Side-chain replacements in a minibinder against a Listeria protein

The target is the DNA mimic protein DMP19 C-terminal domain-containing protein from Listeria, or possibly one domain of it.

Target sequence: MTYDEFTELAQSFLKKDSEGQPLTNGEKLIVAQYTYEDYVPMDGILLTYYNFNAEMLDLLIEAYTKLDDKENLELIESFAKWAEKINRDEDYSTVMAKLSDEDLEFLDNISDNYPLGEEESYSNILLEE

Starting binder, 69 residues: PFAELMRLLRRLPDEDRRAVLRANRAVLYRVARRLAANGISGERANRIVREARDILYEIFGEYVRRKLQ

A model of the two together, with the target as the first chain:
Amino acid sequence: MTYDEFTELAQSFLKKDSEGQPLTNGEKLIVAQYTYEDYVPMDGILLTYYNFNAEMLDLLIEAYTKLDDKENLELIESFAKWAEKINRDEDYSTVMAKLSDEDLEFLDNISDNYPLGEEESYSNILLEE
Amino acid sequence: PFAELMRLLRRLPDEDRRAVLRANRAVLYRVARRLAANGISGERANRIVREARDILYEIFGEYVRRKLQ
């Protein structure tokens, strides 16, 4: 499917979730991929992580494993390991205040080095769960 | 407006797109750290960061639209 078709699909699941309807695991994987690929480059990975649910990293690892996307999987796993050092229950601004310049460079490199999907590169294989 | 901004950004040359993305992240990082430096934290700080993000989406959306014309 195209980027526009993928985006519309993910947005429909976000709307379903906002209306209190439960998502299937496949729908969660689509939302996680959309969130990562569209929000992380703009907002940075840490703010995006704080704005989404606690399952985000596990869902991304599952999604990019199924897609066989080694580049995104490496970036997500690198962030997940780094994130073991923070307490997600602390608010975003409190965590940001504790970060070194080295931490900020690490987070920015992850957010800047992730590849954007190509047209017609989006798969519905994630929904098959 | 966020989804439209990302669609517009995909039409830019890679270098220009990355420059906008970096600028947006840099502003958000500065806002969060300046709030903390001034003793502003918790939900109040998180609300201010979210508002700044939404304003940046509008500002960069207008910029990208002009650059594509």
């Amino acid at each position: 499917m195209t980027y526009d078709e993928f985006t519309e699909l993910a947005q429909s699941f976000l709307k379903k979730d906002s209306e209190g309807q439960p998502l299937t695991n496949g729908e969660k994987l689509i939302v996680a991929q959309y969130t990562y690929e569209d929000y992380v480059p703009m907002d940075g990975i840490l703010l995006t992580y704080y704005n989404f649910n606690a399952e985000m990293l596990d869902l991304l690892i599952e999604a990019y494993t199924k897609l066989d996307d080694k580049e995104n999987l490496e970036l997500i796993e690198s962030f997940a390991k780094w994130a073991e050092k923070i307490n997600r229950d602390e608010d975003y601004s409190t965590v940001m205040a504790k970060l070194s310049d080295e931490d900020l460079e690490f987070l920015d490199n992850i957010s800047d080095n992730y590849p954007l999907g190509e047209e017609e590169s989006y798969s519905n294989i994630l929904l098959e769960e | 407006p966020f989804a439209e901004l990302m669609r517009l950004l995909r039409r830019l040359p890679d270098e220009d797109r990355r420059a906008v993305l970096r600028a947006n992240r840099a502003v958000l990082y500065r806002v969060a750290r300046r709030l903390a430096a001034n003793g502003i934290s918790g939900e109040r700080a998180n609300r201010i960061v979210r508002e700044a993000r939404d304003i940046l989406y509008e500002i960069f959306g207008e910029y990208v639209r002009r650059k594509l014309q």

All structures and outcomes here are computed predictions, not measurements.

The first step makes two replacements in the binder, R to Y at position 7 in helix 1 and N to H at position 46 in helix 3. R7 forms a salt bridge with target D4, while N46 only grazes target D91, Y92 and S93. For this variant, we'd expect binding on par with the starting design, which remains the incumbent, the best design so far. Y7 rests against D4, and H46 meets target Y50 and hydrogen-bonds to target N51. These contacts may offset the lost salt bridge.

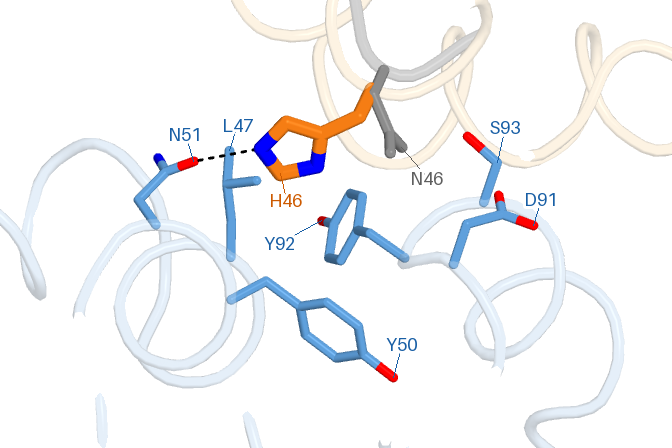
N to H at position 46, with the old side chain gray, the new one orange, and target residues including Y50, N51 and Y92 blue. Here and below, any dashes link polar atoms that lie close in one sampled model; the description keeps to bonds found in a majority of the models.

Next comes R to Q at position 53 in helix 3, where the arginine forms a salt bridge with target D43. The predicted effect on binding is favorable, and the variant becomes the incumbent. Q53 hydrogen-bonds to D43 and also lies against target L47, suggesting that a shorter, neutral side chain fits well enough to outweigh the charge pairing.

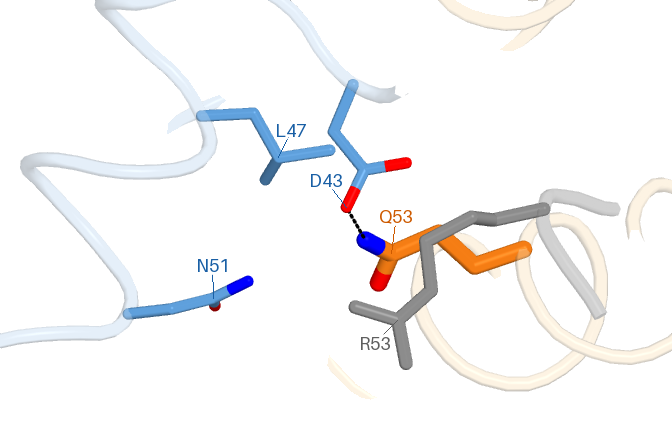
R to Q at position 53, with target D43, L47 and N51.

Step three pairs F to L at position 2 in helix 1 with N to Y at position 24 in helix 2. F2 touches target D38, Y39 and M42, while N24 touches M42 and hydrogen-bonds to its backbone. Together the replacements disfavor modelled binding, and neither is kept. L2 loses D38, and Y24 trades the backbone bond for one to target D43. Either change could be responsible.

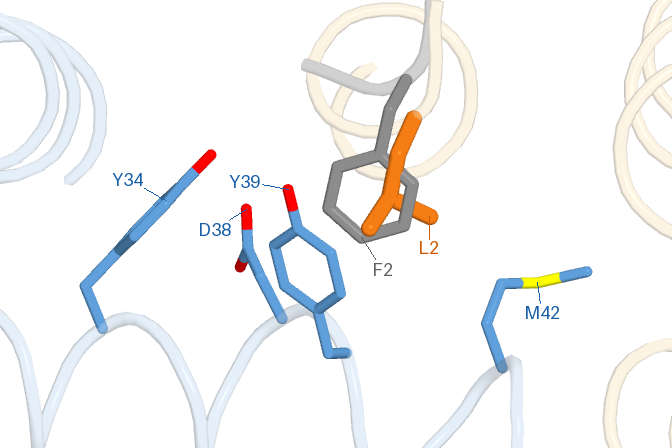
F to L at position 2, with target Y34, D38, Y39 and M42.

L to W at position 5 enlarges a helix 1 residue that sits against target M42. The prediction reads as a large loss in affinity, so leucine stays. W5 still touches M42, but binder Y57 loses its hydrogen bond to target D43. The bulky indole may disturb neighboring side chains.

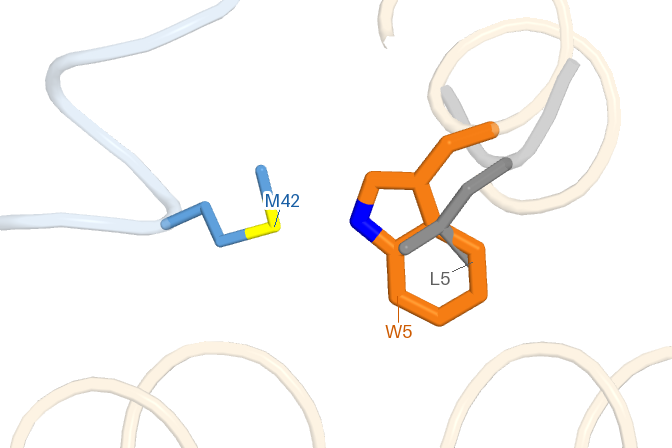
L to W at position 5, with target M42.

Y to T at position 57 in helix 3 replaces a tyrosine that covers target M42 and D43 and hydrogen-bonds to the latter. With threonine in the sequence, computed affinity is far lower, and the incumbent stands. T57 makes no lasting target contact, and binder M6 also loses M42. Threonine has a hydroxyl too, but apparently lacks the necessary reach and surface.

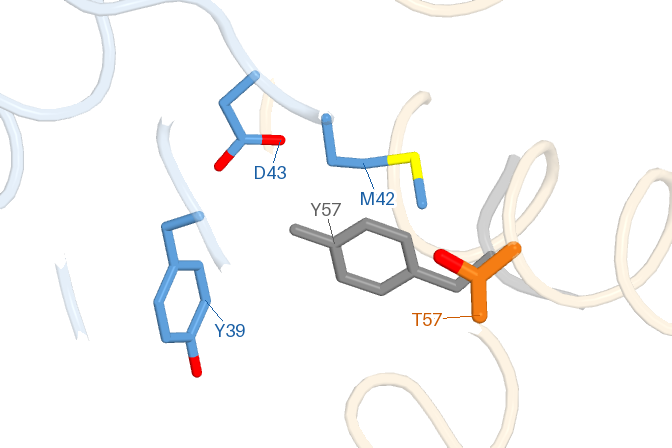
Y to T at position 57, with target Y39, M42 and D43.

Step six is L to T at position 35 in helix 2, where leucine touches target S93. The variant is predicted to bind more strongly than the incumbent and takes its place. T35 keeps the S93 contact, while binder Y29 gains packing and a hydrogen bond with target D108. A small polar residue may suit the serine better and let the helix settle.

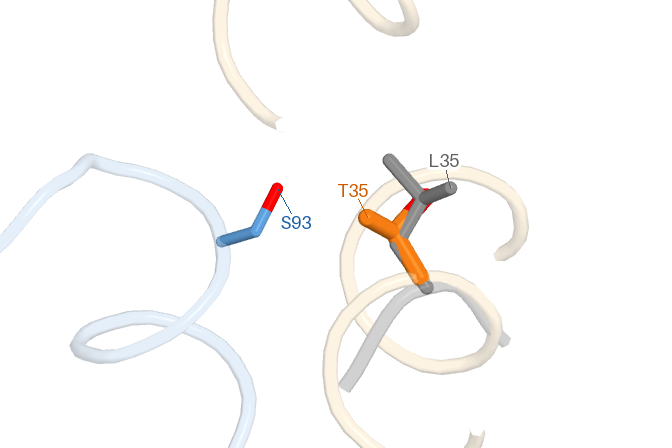
L to T at position 35, with target S93.

N to Y at position 24 now comes alone, replacing the asparagine that bonds to the backbone of target M42. We'd expect weaker binding than the incumbent's, so N24 is retained. Y24 touches M42 without that bond, and binder R25 loses contact with target G44. This replacement may therefore explain at least part of the loss in step three.

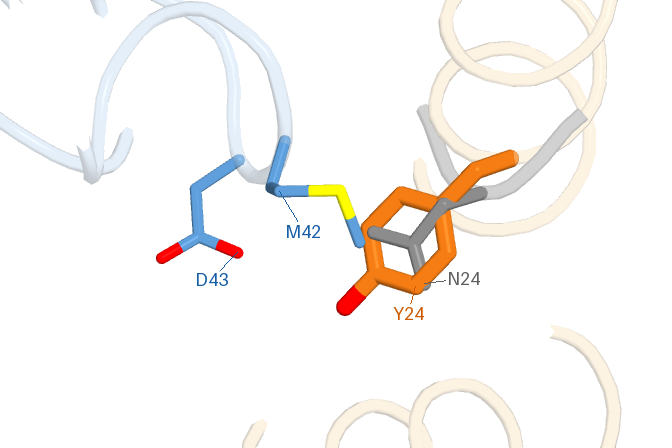
N to Y at position 24, with target M42 and D43.

Step eight combines R to M at position 18 and V to I at position 27, both in helix 2. R18 hydrogen-bonds to the backbone of target D112, whereas V27 has no persistent target contact. The computed call on binding is favorable, and both replacements enter the incumbent. M18 lies against D112, and I27 stays off the target. Binder M6 and R10 gain contact with target Y114, and R10 bonds to the backbone of target P115. Closer engagement of this loop may explain the gain, though neither replacement can be credited alone.

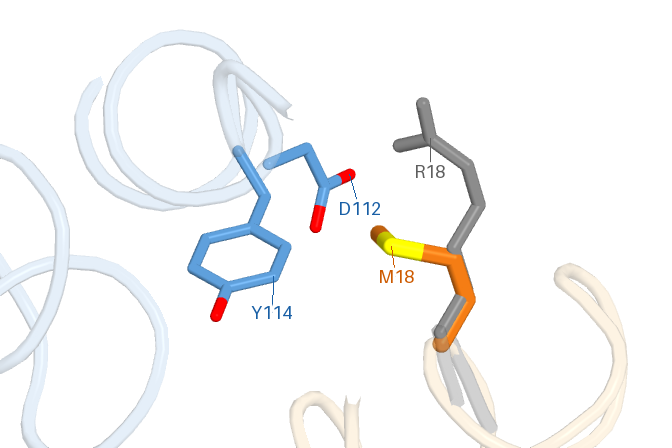
R to M at position 18, with target D112 and Y114.

A to L at position 32 alters a helix 2 residue that contacts target Y92, S93 and M96. This strongly disfavors predicted binding, and alanine stays. L32 keeps Y92 and M96 but loses S93, and the bonds from binder Y29 to target D108 and binder R10 to target P115 disappear. Leucine probably needs more room than this spot offers and shifts the binder.

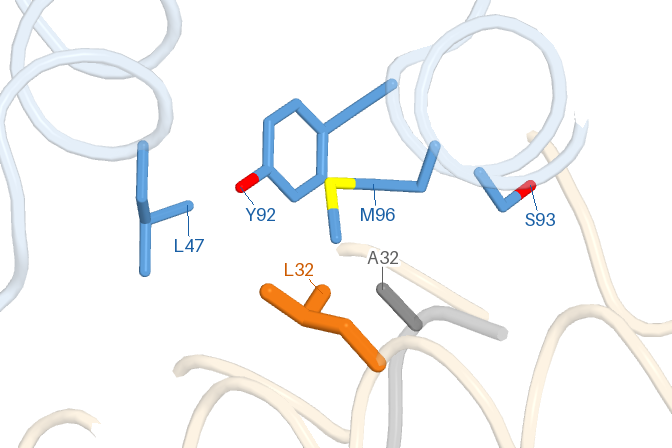
A to L at position 32, with target L47, Y92, S93 and M96.

Step ten is R to I at position 10 in helix 1. The arginine touches target Y3, Y114 and L116, and hydrogen-bonds to target Y114, Y122 and the P115 backbone. The modelled result is a loss in affinity, so R10 remains. Of these partners, I10 reaches only Y3. A short hydrocarbon side chain cannot donate hydrogen bonds, which likely explains the decline.

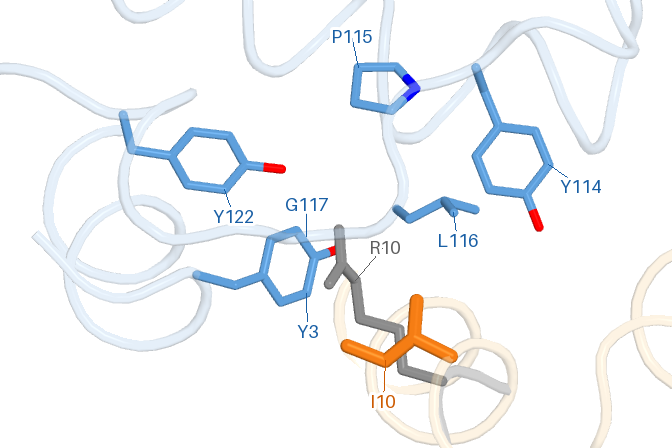
R to I at position 10, with target Y3, Y114, P115, L116 and Y122.

T to Y at position 35 revisits the residue beside target S93. Once tyrosine is in place, expected affinity is lower, and the incumbent keeps threonine. Y35 finds no stable partner on the target, and binder Y29 loses its bond to target D108. Since both leucine and tyrosine trail threonine, small size seems useful here.

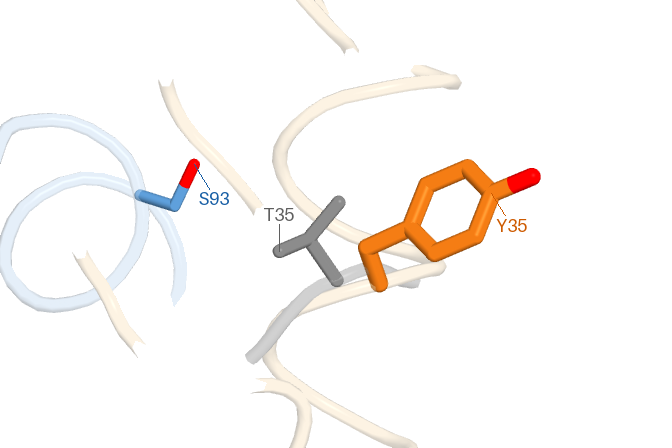
T to Y at position 35, with target S93.

Step twelve joins Y to E at position 29 in helix 2 with S to T at position 41 in a loop. Y29 touches target M96 and D108 and hydrogen-bonds to D108, while S41 brushes target D91 and T94. The variant is predicted to bind about as strongly as the incumbent and is not adopted. T41 remains peripheral. E29 keeps M96 but puts a negative charge near D108, and binder R33 loses its bonds to the target backbone. The contacts do not explain why this is tolerated.

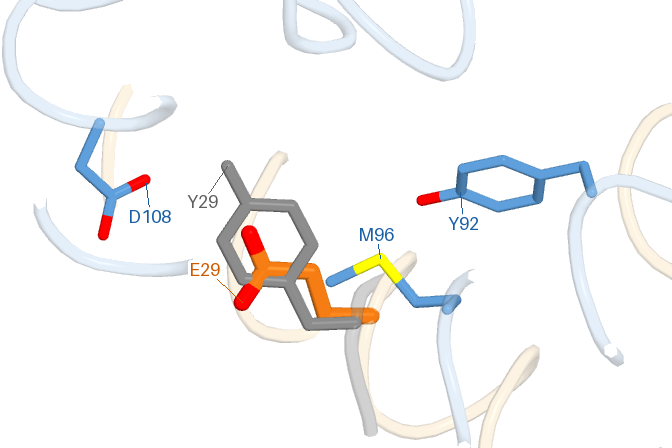
Y to E at position 29, with target Y92, M96 and D108.

Q to S at position 53 shortens a side chain that now hydrogen-bonds to target D43 and N51 and touches target L47. We'd expect this variant to bind more weakly, so glutamine is carried forward. S53 retains only the D43 bond. Neither serine nor arginine makes the L47 contact, which suggests that glutamine's length suits the site.

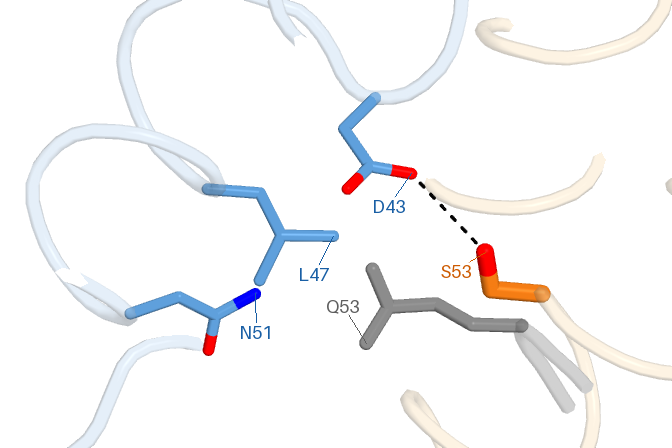
Q to S at position 53, with target D43, L47 and N51.

F to L at position 60 changes a helix 3 residue that only skims target M42. Its predicted effect on binding is neutral, and the incumbent is unchanged. L60 is just as marginal a contact, so the ring probably adds little to the interface.

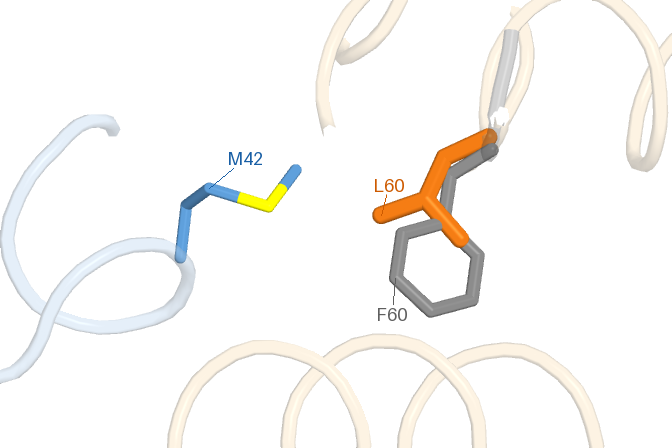
F to L at position 60, with target M42.

Step fifteen brings L to K at position 5 and R to S at position 17. L5 touches target M42, and R17, in helix 2, lies along target Y114 and L116. The pair disfavors computed binding and is set aside. Neither new residue holds a target contact, and binder N24 loses its bond to the M42 backbone. Lysine's charge may suit methionine poorly, and serine may be too short for the loop, but their effects cannot be separated.

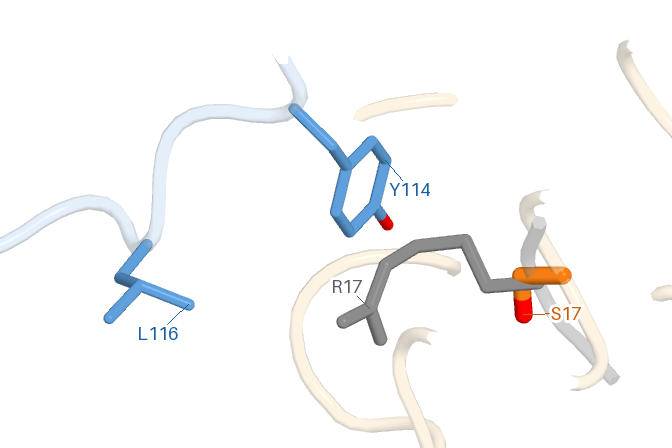
R to S at position 17, with target Y114 and L116.

N to H at position 24 again changes the residue that touches target M42 and bonds to its backbone. The prediction points to a loss in affinity, and asparagine stays. H24 preserves both interactions, yet binder A3 loses target Q11, and binder R10 loses its packing against target Y114 and its bond to target P115. The backbone bond is evidently not sufficient. Histidine and tyrosine may both be too bulky here.

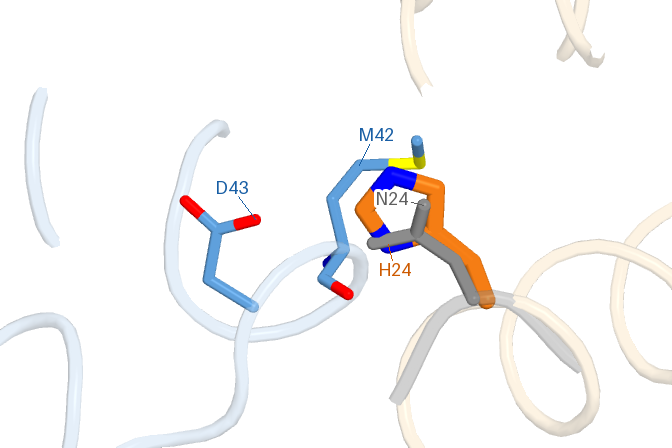
N to H at position 24, with target M42 and D43.

The best design overall carries R to M at position 18, V to I at position 27, L to T at position 35 and R to Q at position 53. Its predicted binding is far better than the starting design's, and its interface is modelled with confidence.

Final binder: PFAELMRLLRRLPDEDRMAVLRANRAILYRVARRTAANGISGERANRIVREAQDILYEIFGEYVRRKLQ

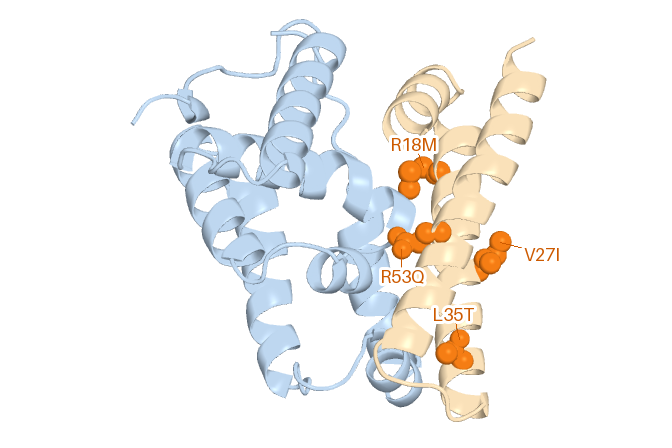
The final complex, with the target pale blue, the binder pale orange, and side chains that differ from the start as orange spheres.

The predictions favor a binder that surrounds target M42 and D43 with well-fitted side chains: leucine at position 5, compact asparagine at 24, glutamine at 53 and tyrosine at 57. They favor a long hydrogen-bond donor, arginine, at position 10 for the target loop around Y114. Facing target Y92, S93 and M96, they prefer small residues, alanine at 32 and threonine at 35. Binder M18 and I27 are supported only as a pair. Binder R22 and R25 form salt bridges with the target's acidic D108 and D112 patch, though neither is varied.

Position 60 tolerates leucine, and the paired replacements at 7 and 46 and at 29 and 41 make little predicted difference. The predictions argue most strongly against added bulk at positions 5 and 32 and a short side chain at 57. They also disfavor rings at 24 and 35 and shortened side chains at 10 and 53.